# Mutating a minibinder against RadA

The site on the DNA repair protein RadA, from an Actinomycetes bacterium, posed a problem of mixed chemistry: a binder had to cover exposed nonpolar side chains on a helical surface while accommodating the charged and polar groups around them. All structures and binding effects described here were computed, not measured.

Target sequence: MTVALEGRRALLAEIQSLVSASNSDGRDWGNSRRVTSGLDNSRTAMTLAVLELRAGIKISGRDVYVATVGGMKISEPSADLAVALSVASAAKGLALPADLVAIGEVGLAGEIRKVTGINQRVAEAARLGFKRAIVPVGSDLKIAGIEILEAARVEQAISKVKIN

Starting 89-residue binder: MRISLEVLRVERLGEVLRVTVRASSPEATLAQILTLYIWPLPGGRAYLLMLDEEGQAVAWKRPSSEEAMRRFAREAAKHAYREFLRANQ

Predicted starting complex, target first:
Amino acid sequence: MTVALEGRRALLAEIQSLVSASNSDGRDWGNSRRVTSGLDNSRTAMTLAVLELRAGIKISGRDVYVATVGGMKISEPSADLAVALSVASAAKGLALPADLVAIGEVGLAGEIRKVTGINQRVAEAARLGFKRAIVPVGSDLKIAGIEILEAARVEQAISKVKIN
Amino acid sequence: MRISLEVLRVERLGEVLRVTVRASSPEATLAQILTLYIWPLPGGRAYLLMLDEEGQAVAWKRPSSEEAMRRFAREAAKHAYREFLRANQ
């Protein structure tokens, strides 16, 4: 789950991912697919490359499908962290916490960058009953009813959200 | 089929290189723009991701030497162009 901004409104968005089984021959190259719906294709593909390089999530030999639910379109980079965590969860076959939202931009070096309106986004998640938010380091949030987890890097974020 | 690969642009994005390539052939009417993202790694190695104009990943290669990467990139770009022509003809 993530929270997008549409003008002055914070909107909850669900991101779902599917990761195919890999070819068992262990090839270090290929032309696997990165299919997106409701998200930018290039941004998603680059986030997935960073996920493999910096967090060790093996997806290069696998097809990856990532979609927003309900026809939601997210054009902003703030969904990057949610995409990364959704795909990591799918690749490992391990569930993310159901009460978690993720908000942050993921840079090409694996850094998690601050986003506009982080307080407003997390406040909306808390209002909707979410219990945890993972956000960029330095967000300095104090919002009742929701635990704030901070991460500076994508690999750190994966460790902190306890993918089972 | 004869396939020409022309490097249009090389841009440095921090530690990452973005290389824009045009694939074309005198035997075809369509050209394809391919974008390569190359992450340099210690030991003279690199990781490669190749995208088409729609942002679809059409090739990738895990860390390898610069020479192996260049050879792979040329052949992968030609393969991607052949598939592009097949899908659009």
């Amino acid at each position: 789950m993530t929270v997008a901004l549409e003008g002055r409104r914070a909107l909850l968005a669900e991101i779902q991912s599917l990761v195919s089984a890999s070819n068992s021959d262990g090839r270090d190259w290929g032309n696997s697919r990165r299919v997106t719906s409701g998200l930018d294709n290039s941004r998603t593909a680059m986030t997935l490359a960073v996920l493999e390089l910096r967090a060790g999530i093996k997806i290069s030999g696998r097809d990856v499908y990532v979609a927003t639910v309900g026809g939601m379109k997210i054009s902003e980079p703030s969904a990057d962290l949610a995409v990364a965590l959704s795909v990591a969860s799918a690749a490992k076959g391990l569930a993310l916490p159901a009460d978690l939202v993720a908000i942050g931009e993921v840079g090409l070096a694996g850094e998690i960058r601050k986003v506009t309106g982080i307080n407003q986004r997390v406040a909306e998640a808390a209002r909707l009953g979410f219990k945890r938010a993972i956000v960029p380091v330095g967000s300095d949030l104090k919002i009742a009813g929701i635990e704030i987890l901070e991460a500076a890097r994508v690999e750190q974020a994966i460790s902190k959200v306890k993918i089972n | 089929m004869r396939i020409s690969l022309e490097v249009l642009r090389v841009e440095r994005l921090g530690e990452v290189l973005r290389v824009t390539v045009r694939a074309s052939s005198p035997e075809a009417t369509l050209a394809q723009i391919l974008t390569l993202y190359i992450w340099p790694l210690p030991g003279g190695r690199a990781y490669l991701l190749m995208l088409d104009e729609e942002g679809q990943a059409v090739a990738w290669k895990r860390p390898s030497s610069e020479e192996a990467m260049r050879r792979f990139a040329r052949e992968a770009a030609k393969h991607a162009y052949r598939e592009f022509l097949r899908a659009n003809q």

The binder began with its β-sheet against the target's Ala45, Met46, Ala49 and Leu53, and with further contacts to the loops bearing Asp28, Trp29 and Leu108. Each candidate carried two mutations and was compared with the template, the best design up to that point.

## 1. E54V and G55Y

Both mutations fell in one binder loop. Glu54 made a backbone hydrogen bond to the target's Asn41, and Gly55 grazed Asn41, Ser42 and Ala45. The modelled interface deteriorated sharply, and no reliable pose emerged. Tyrosine may have been too bulky for this close approach, and both replacements could have restricted the loop's shape.

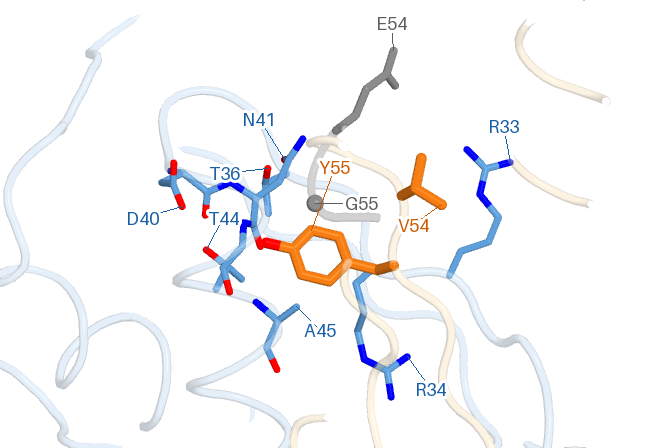
G55Y and E54V laid onto the template's pose near target Asn41, Ser42 and Ala45, with old side chains gray, new ones orange and target residues blue. The close-ups each come from a single predicted structure, whose polar contacts are dashed; the discussion ignores those that don't recur across predictions.

## 2. E15L and A57W

Binder Glu15 formed a salt bridge with the target's Arg54, while Ala57 rested against Arg34. The pair was computed to be unfavorable, and the binder's placement became uncertain. Leucine could not pair with a charge, and tryptophan may not have fitted where a methyl group had sat.

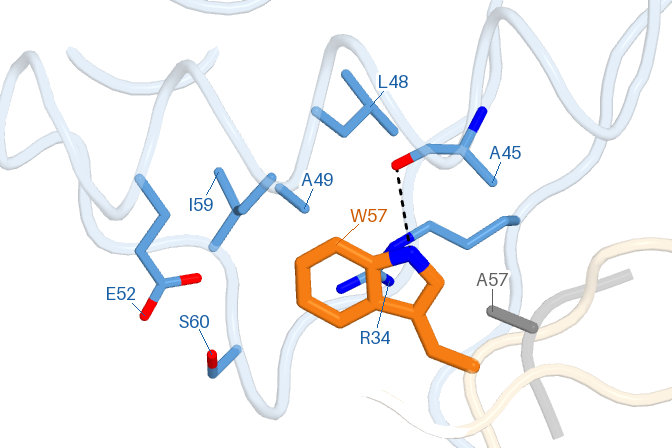
A57W with target Arg34, Ala45, Leu48 and Ala49.

## 3. E15W and L49M

This candidate replaced Glu15, the partner of target Arg54, together with Leu49, which lay on the target's Ala45 and Met46. By the model, it was far less likely to bind, and it had no dependable pose. Methionine kept the nonpolar character but perhaps lacked leucine's branched fit; the tryptophan could equally have been responsible.

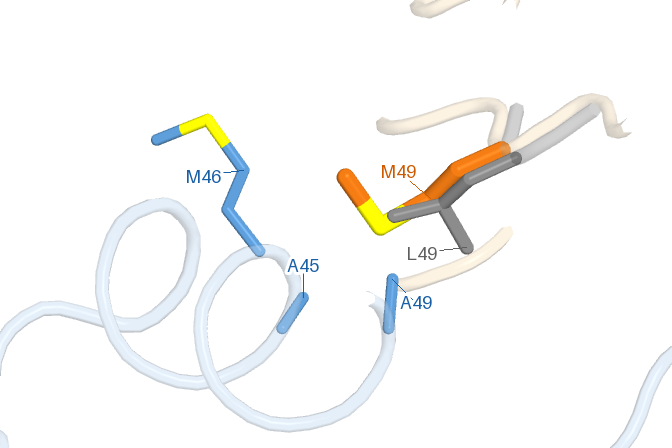
L49M laid onto the template's pose beside target Ala45, Met46 and Ala49.

## 4. L13Q and L49K

Two binder leucines became polar: Leu13, which touched the target's Leu108, and Leu49, over Ala45 and Met46. The change was predicted to be severely damaging, with no settled binding mode. Burying an amide or a charge against nonpolar partners costs hydration, which probably contributed.

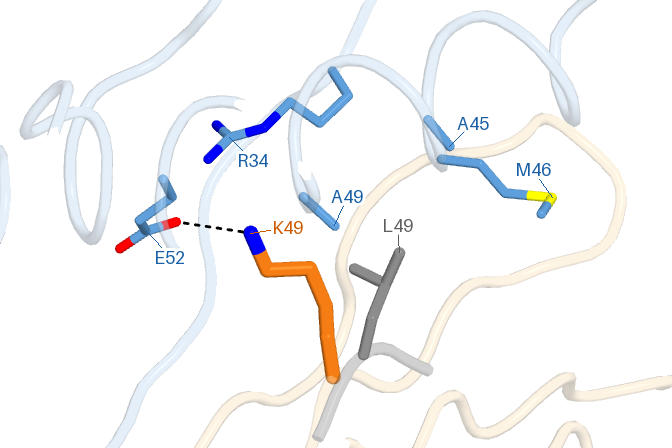
L49K among target Ala45, Met46, Ala49 and Glu52.

## 5. E15K and F72I

One mutation reversed the charge of binder Glu15, opposite the target's Arg54. The other replaced Phe72, a helix residue lying against target Trp29. The modelled interface deteriorated and could not be placed with confidence. Lysine might have repelled the arginine, and isoleucine offered the tryptophan no flat aromatic face.

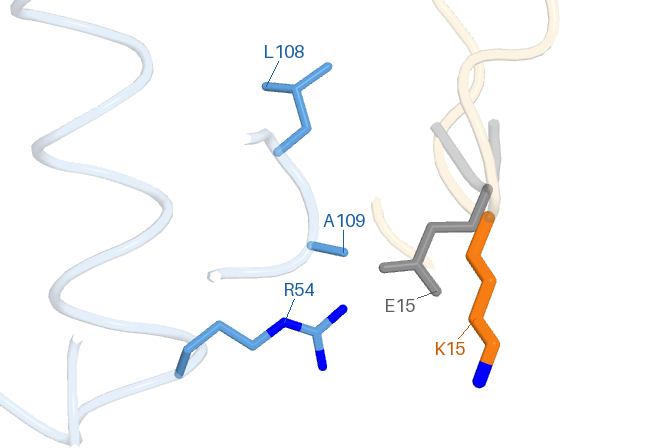
E15K near target Arg54, Leu108 and Ala109.

## 6. Y37E and E54D

Tyr37, in the binder's sheet, covered the target's Met46, and Glu54 made the backbone hydrogen bond to Asn41. These mutations were computed to be highly unfavorable, leaving the pose unresolved. Shortening one acid was chemically modest, so trading an aromatic ring for a carboxylate beside methionine seemed the likelier cause, though neither was tested alone.

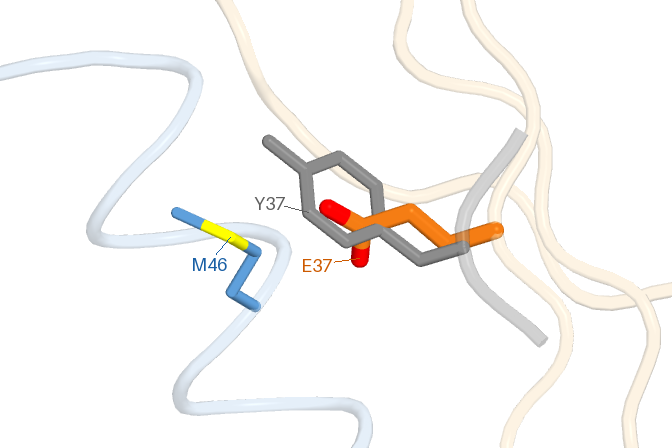
Y37E laid onto the template's pose next to target Met46.

## 7. V16M and L49F

Both positions stayed nonpolar but grew: binder Val16, against the target's Leu108, and Leu49, against Ala45 and Met46. The candidate was much less likely to bind, by the model, and lacked a credible pose. Hydrophobicity alone was apparently insufficient, perhaps because larger side chains held the sheet away from the target.

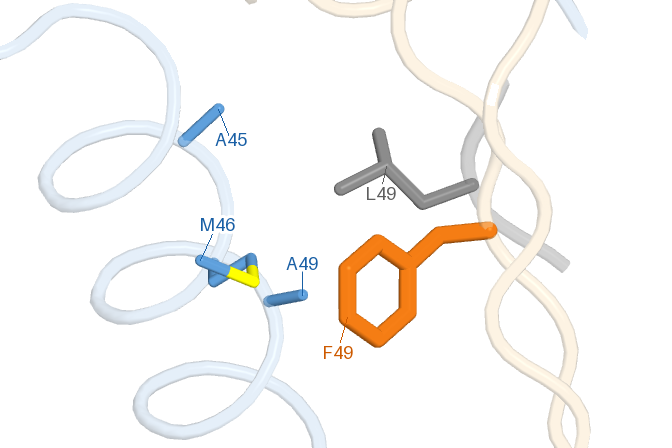
L49F laid onto the template's pose over target Ala45, Met46 and Ala49.

## 8. K61R and F72W

Binder Lys61 formed a salt bridge with the target's Asp28, and Phe72 leaned on the adjacent Trp29. The modelled interface improved, and this candidate became the template.

Trp72 kept the contact with Trp29, whereas Arg61 had no persistent partner in this structure. The binder also lost Glu15's salt bridge to Arg54 and Arg62's packing against Asp28, so neither appeared essential. The broader indole ring may have covered Trp29 better, but its effect was not separated from the arginine's.

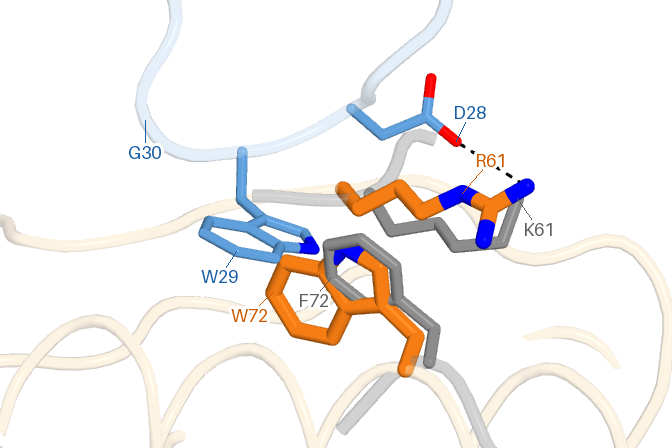
F72W and K61R with target Asp28, Trp29 and Gly30.

## 9. T35I and R74E

Neither Thr35, in the binder's sheet, nor Arg74, in its helix, touched the target consistently. The pair was predicted to be very damaging.

The new residues also stayed clear of the target, but other contacts shifted. Binder Trp39 gained packing against Leu108, while Gly55 lost a backbone hydrogen bond to Ser42, Gln56 lost its packing against Asn41, and Trp60 lost its hydrogen bond to the Ser60 backbone. An indirect change in the binder's shape or charge may have loosened these contacts.

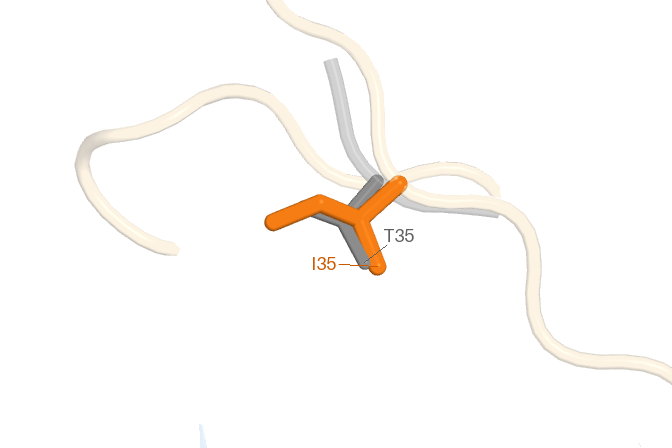
T35I, with no target residue close enough to be drawn.

## 10. T20R and P63L

Thr20 and Pro63 lay in binder strands, both without a lasting target contact. Their replacement was predicted to be advantageous, and both mutations were carried into the new template. Neither Arg20 nor Leu63 engaged the target, so contacts did not explain the gain. Removing proline might have relaxed the strand that carried Trp60 and Arg61.

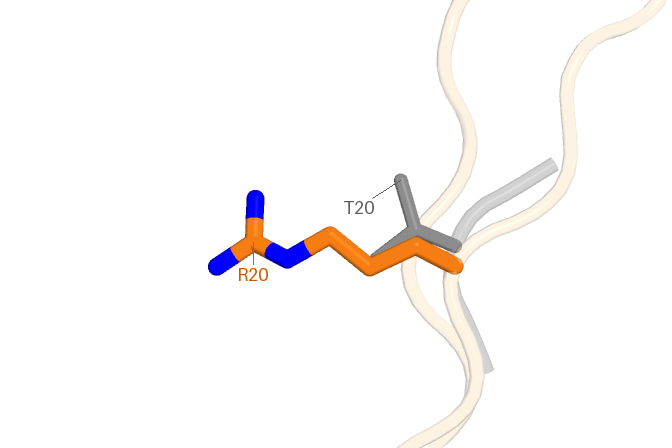
T20R, with no target residue within drawing range.

## 11. L49T and A76S

Hydroxyl-bearing side chains replaced binder Leu49, on the target's Ala45 and Met46, and Ala76, against Trp29. The modelled interface deteriorated greatly.

Thr49 only brushed Met46 and Ala49, Ser76 made no sustained contact, and Trp72 lost its packing against Trp29. Threonine was probably too short and polar to fill leucine's place, while serine may have unsettled the nonpolar patch receiving Trp29.

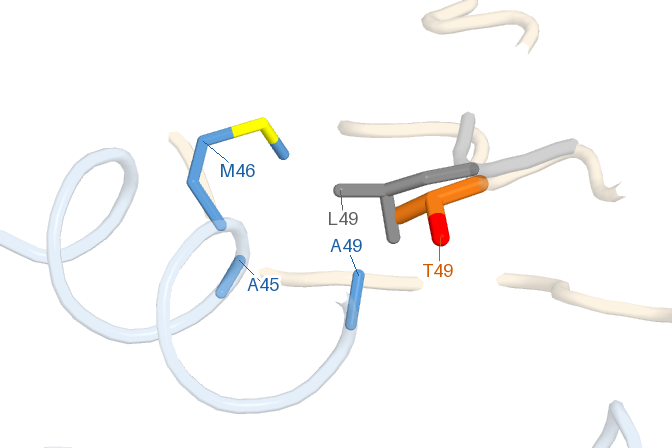
L49T facing target Ala45, Met46 and Ala49.

## 12. E54P and R61I

In the template, binder Glu54 kept its backbone hydrogen bond to target Asn41, and Arg61 now lay against Asp28 and formed a salt bridge with it. Mutating both was computed to be strongly unfavorable, and no trustworthy pose remained. Isoleucine removed the complementary charge, and proline, which constrains the backbone and lacks an amide hydrogen, may have distorted the loop.

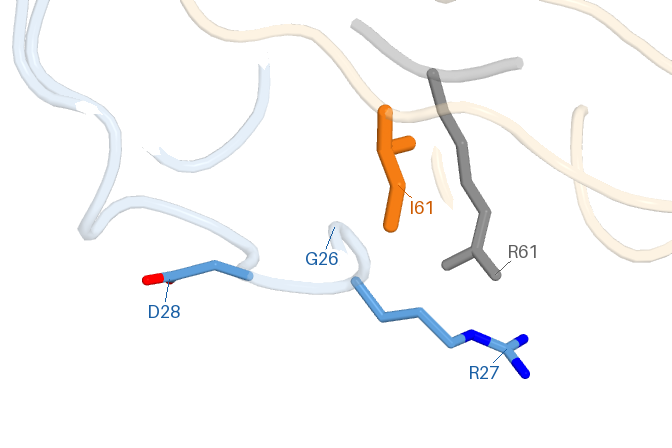
R61I beside target Gly26, Arg27 and Asp28.

## 13. G55N and R62M

Binder Gly55 made a backbone-to-backbone hydrogen bond with the target's Ser42, while Arg62 only skimmed Glu52 and Leu53. By the model, this candidate was far less likely to bind.

Asn55 packed against Ser42 without the hydrogen bond, and Met62 settled against Leu53. The new packing seemingly failed to make up for the close backbone approach that glycine allowed, although losing the positive charge near Glu52 could also have mattered.

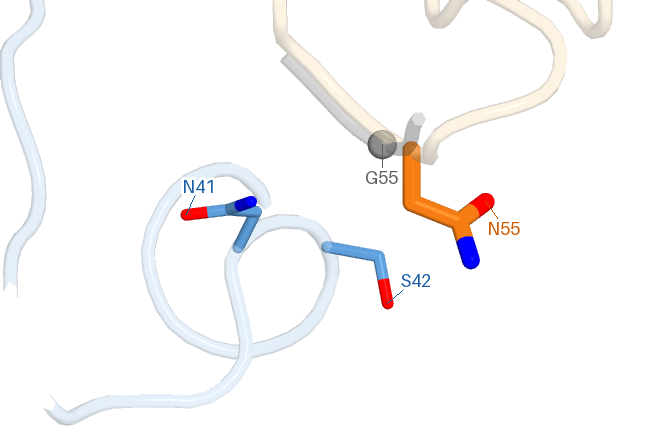
G55N next to target Asn41 and Ser42.

## 14. L51F and A76I

Larger side chains replaced binder Leu51, which met the target's Ser42, and Ala76, which met Trp29. The modelled interface deteriorated markedly, with no well-defined pose. Either could have crowded its partner, and β-branched isoleucine also suits a helix less well than alanine.

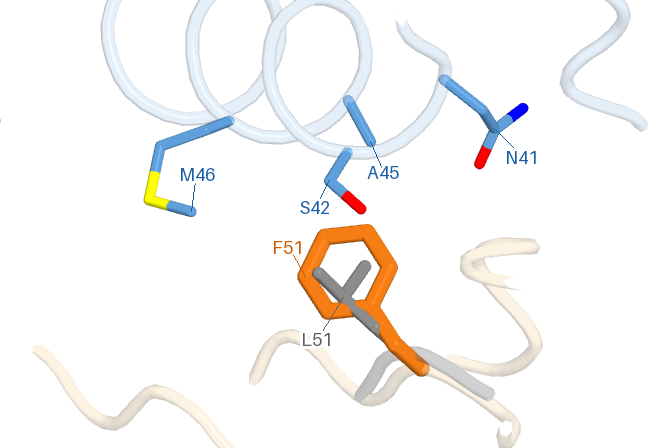
L51F near target Asn41, Ser42, Ala45 and Met46.

## 15. L51A and A59L

Here binder Leu51, against target Ser42, was shortened, and Ala59, at the fringe of Trp29, was enlarged. The combination was predicted to be heavily damaging and gave no convincing pose. Alanine may have left a gap where phenylalanine had risked crowding, and leucine at position 59 may have obstructed the target's loop.

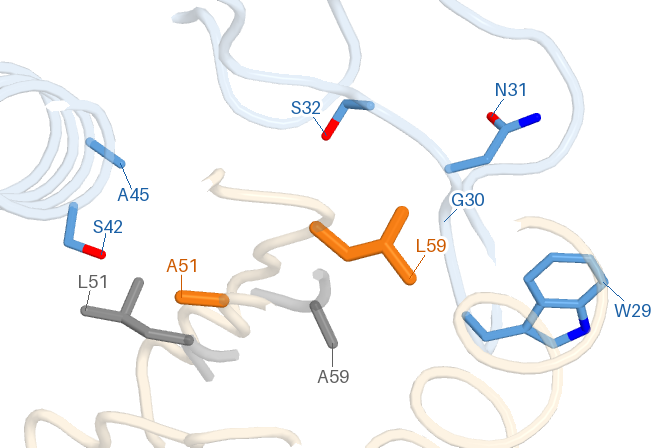
A59L and L51A with target Trp29, Ser32, Ser42 and Ala45.

## 16. L49K and E54Q

Lysine again replaced binder Leu49 over the target's Ala45 and Met46, this time with glutamine replacing Glu54, the backbone partner of Asn41. The result was computed to be very unfavorable, and the pose was indeterminate. Glutamine could in principle have kept a backbone hydrogen bond, so a buried lysine charge was the more plausible cause.

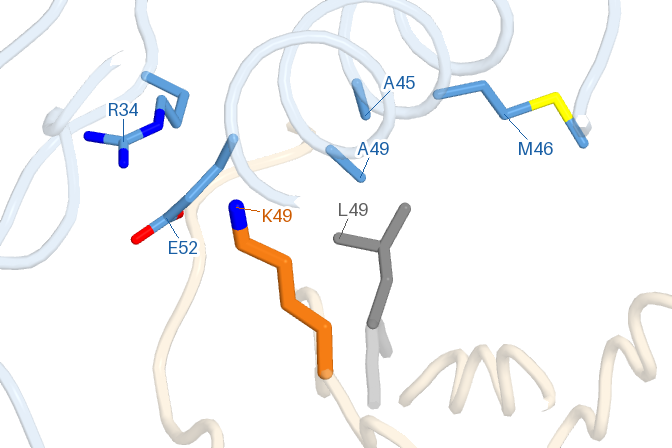
L49K with target Arg34, Ala45, Met46 and Ala49.

## What the predictions favored

The best design was candidate 10, carrying T20R, K61R, P63L and F72W. It was predicted to be far more likely to bind than the starting design, and its interface was modelled with confidence.

Final sequence: MRISLEVLRVERLGEVLRVRVRASSPEATLAQILTLYIWPLPGGRAYLLMLDEEGQAVAWRRLSSEEAMRRWAREAAKHAYREFLRANQ

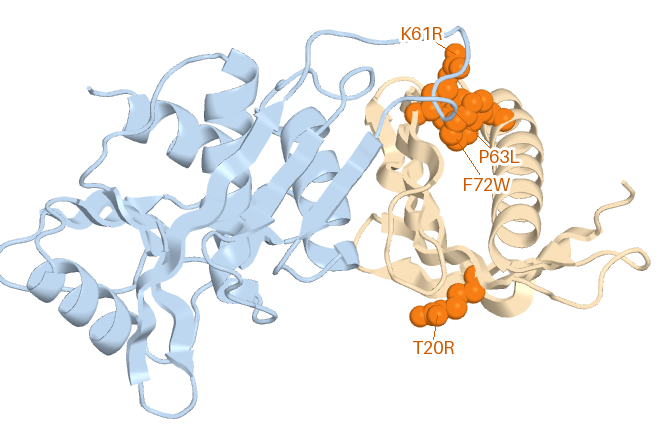
The final complex, with the target pale blue, the binder pale orange and side chains differing from the start as orange spheres.

The predictions favored a closely fitted nonpolar sheet. Binder Tyr37 and Leu49 covered the target's Met46, with Leu49 also on Ala45 and Leu51 on Ser42. Trp39 and Tyr47 covered Ala49 and Leu53, and Leu41 added to the Leu53 contact. Leu13 and Val16 met Leu108, whose backbone accepted a hydrogen bond from Trp39. Leucine seemed best suited to positions 49 and 51, although every alternative came with a second mutation.

The target's Trp29 appeared to want a broad aromatic partner at binder position 72 and a small nonpolar one at 76, with Glu75 and His79 alongside. A positive side chain at 61 complemented target Asp28, and binder Trp60 lay against Ser32, Arg34 and Ser60. At the target's Asn41 and Ser42, the models favored the binder loop Glu54, Gly55 and Gln56, with glycine allowing backbone hydrogen bonding.

The predictions argued against placing charges on the nonpolar core, adding bulk at snug positions and giving position 55 a side chain. Positions outside the interface also needed care, since mutations there moved the computed outcome in both directions.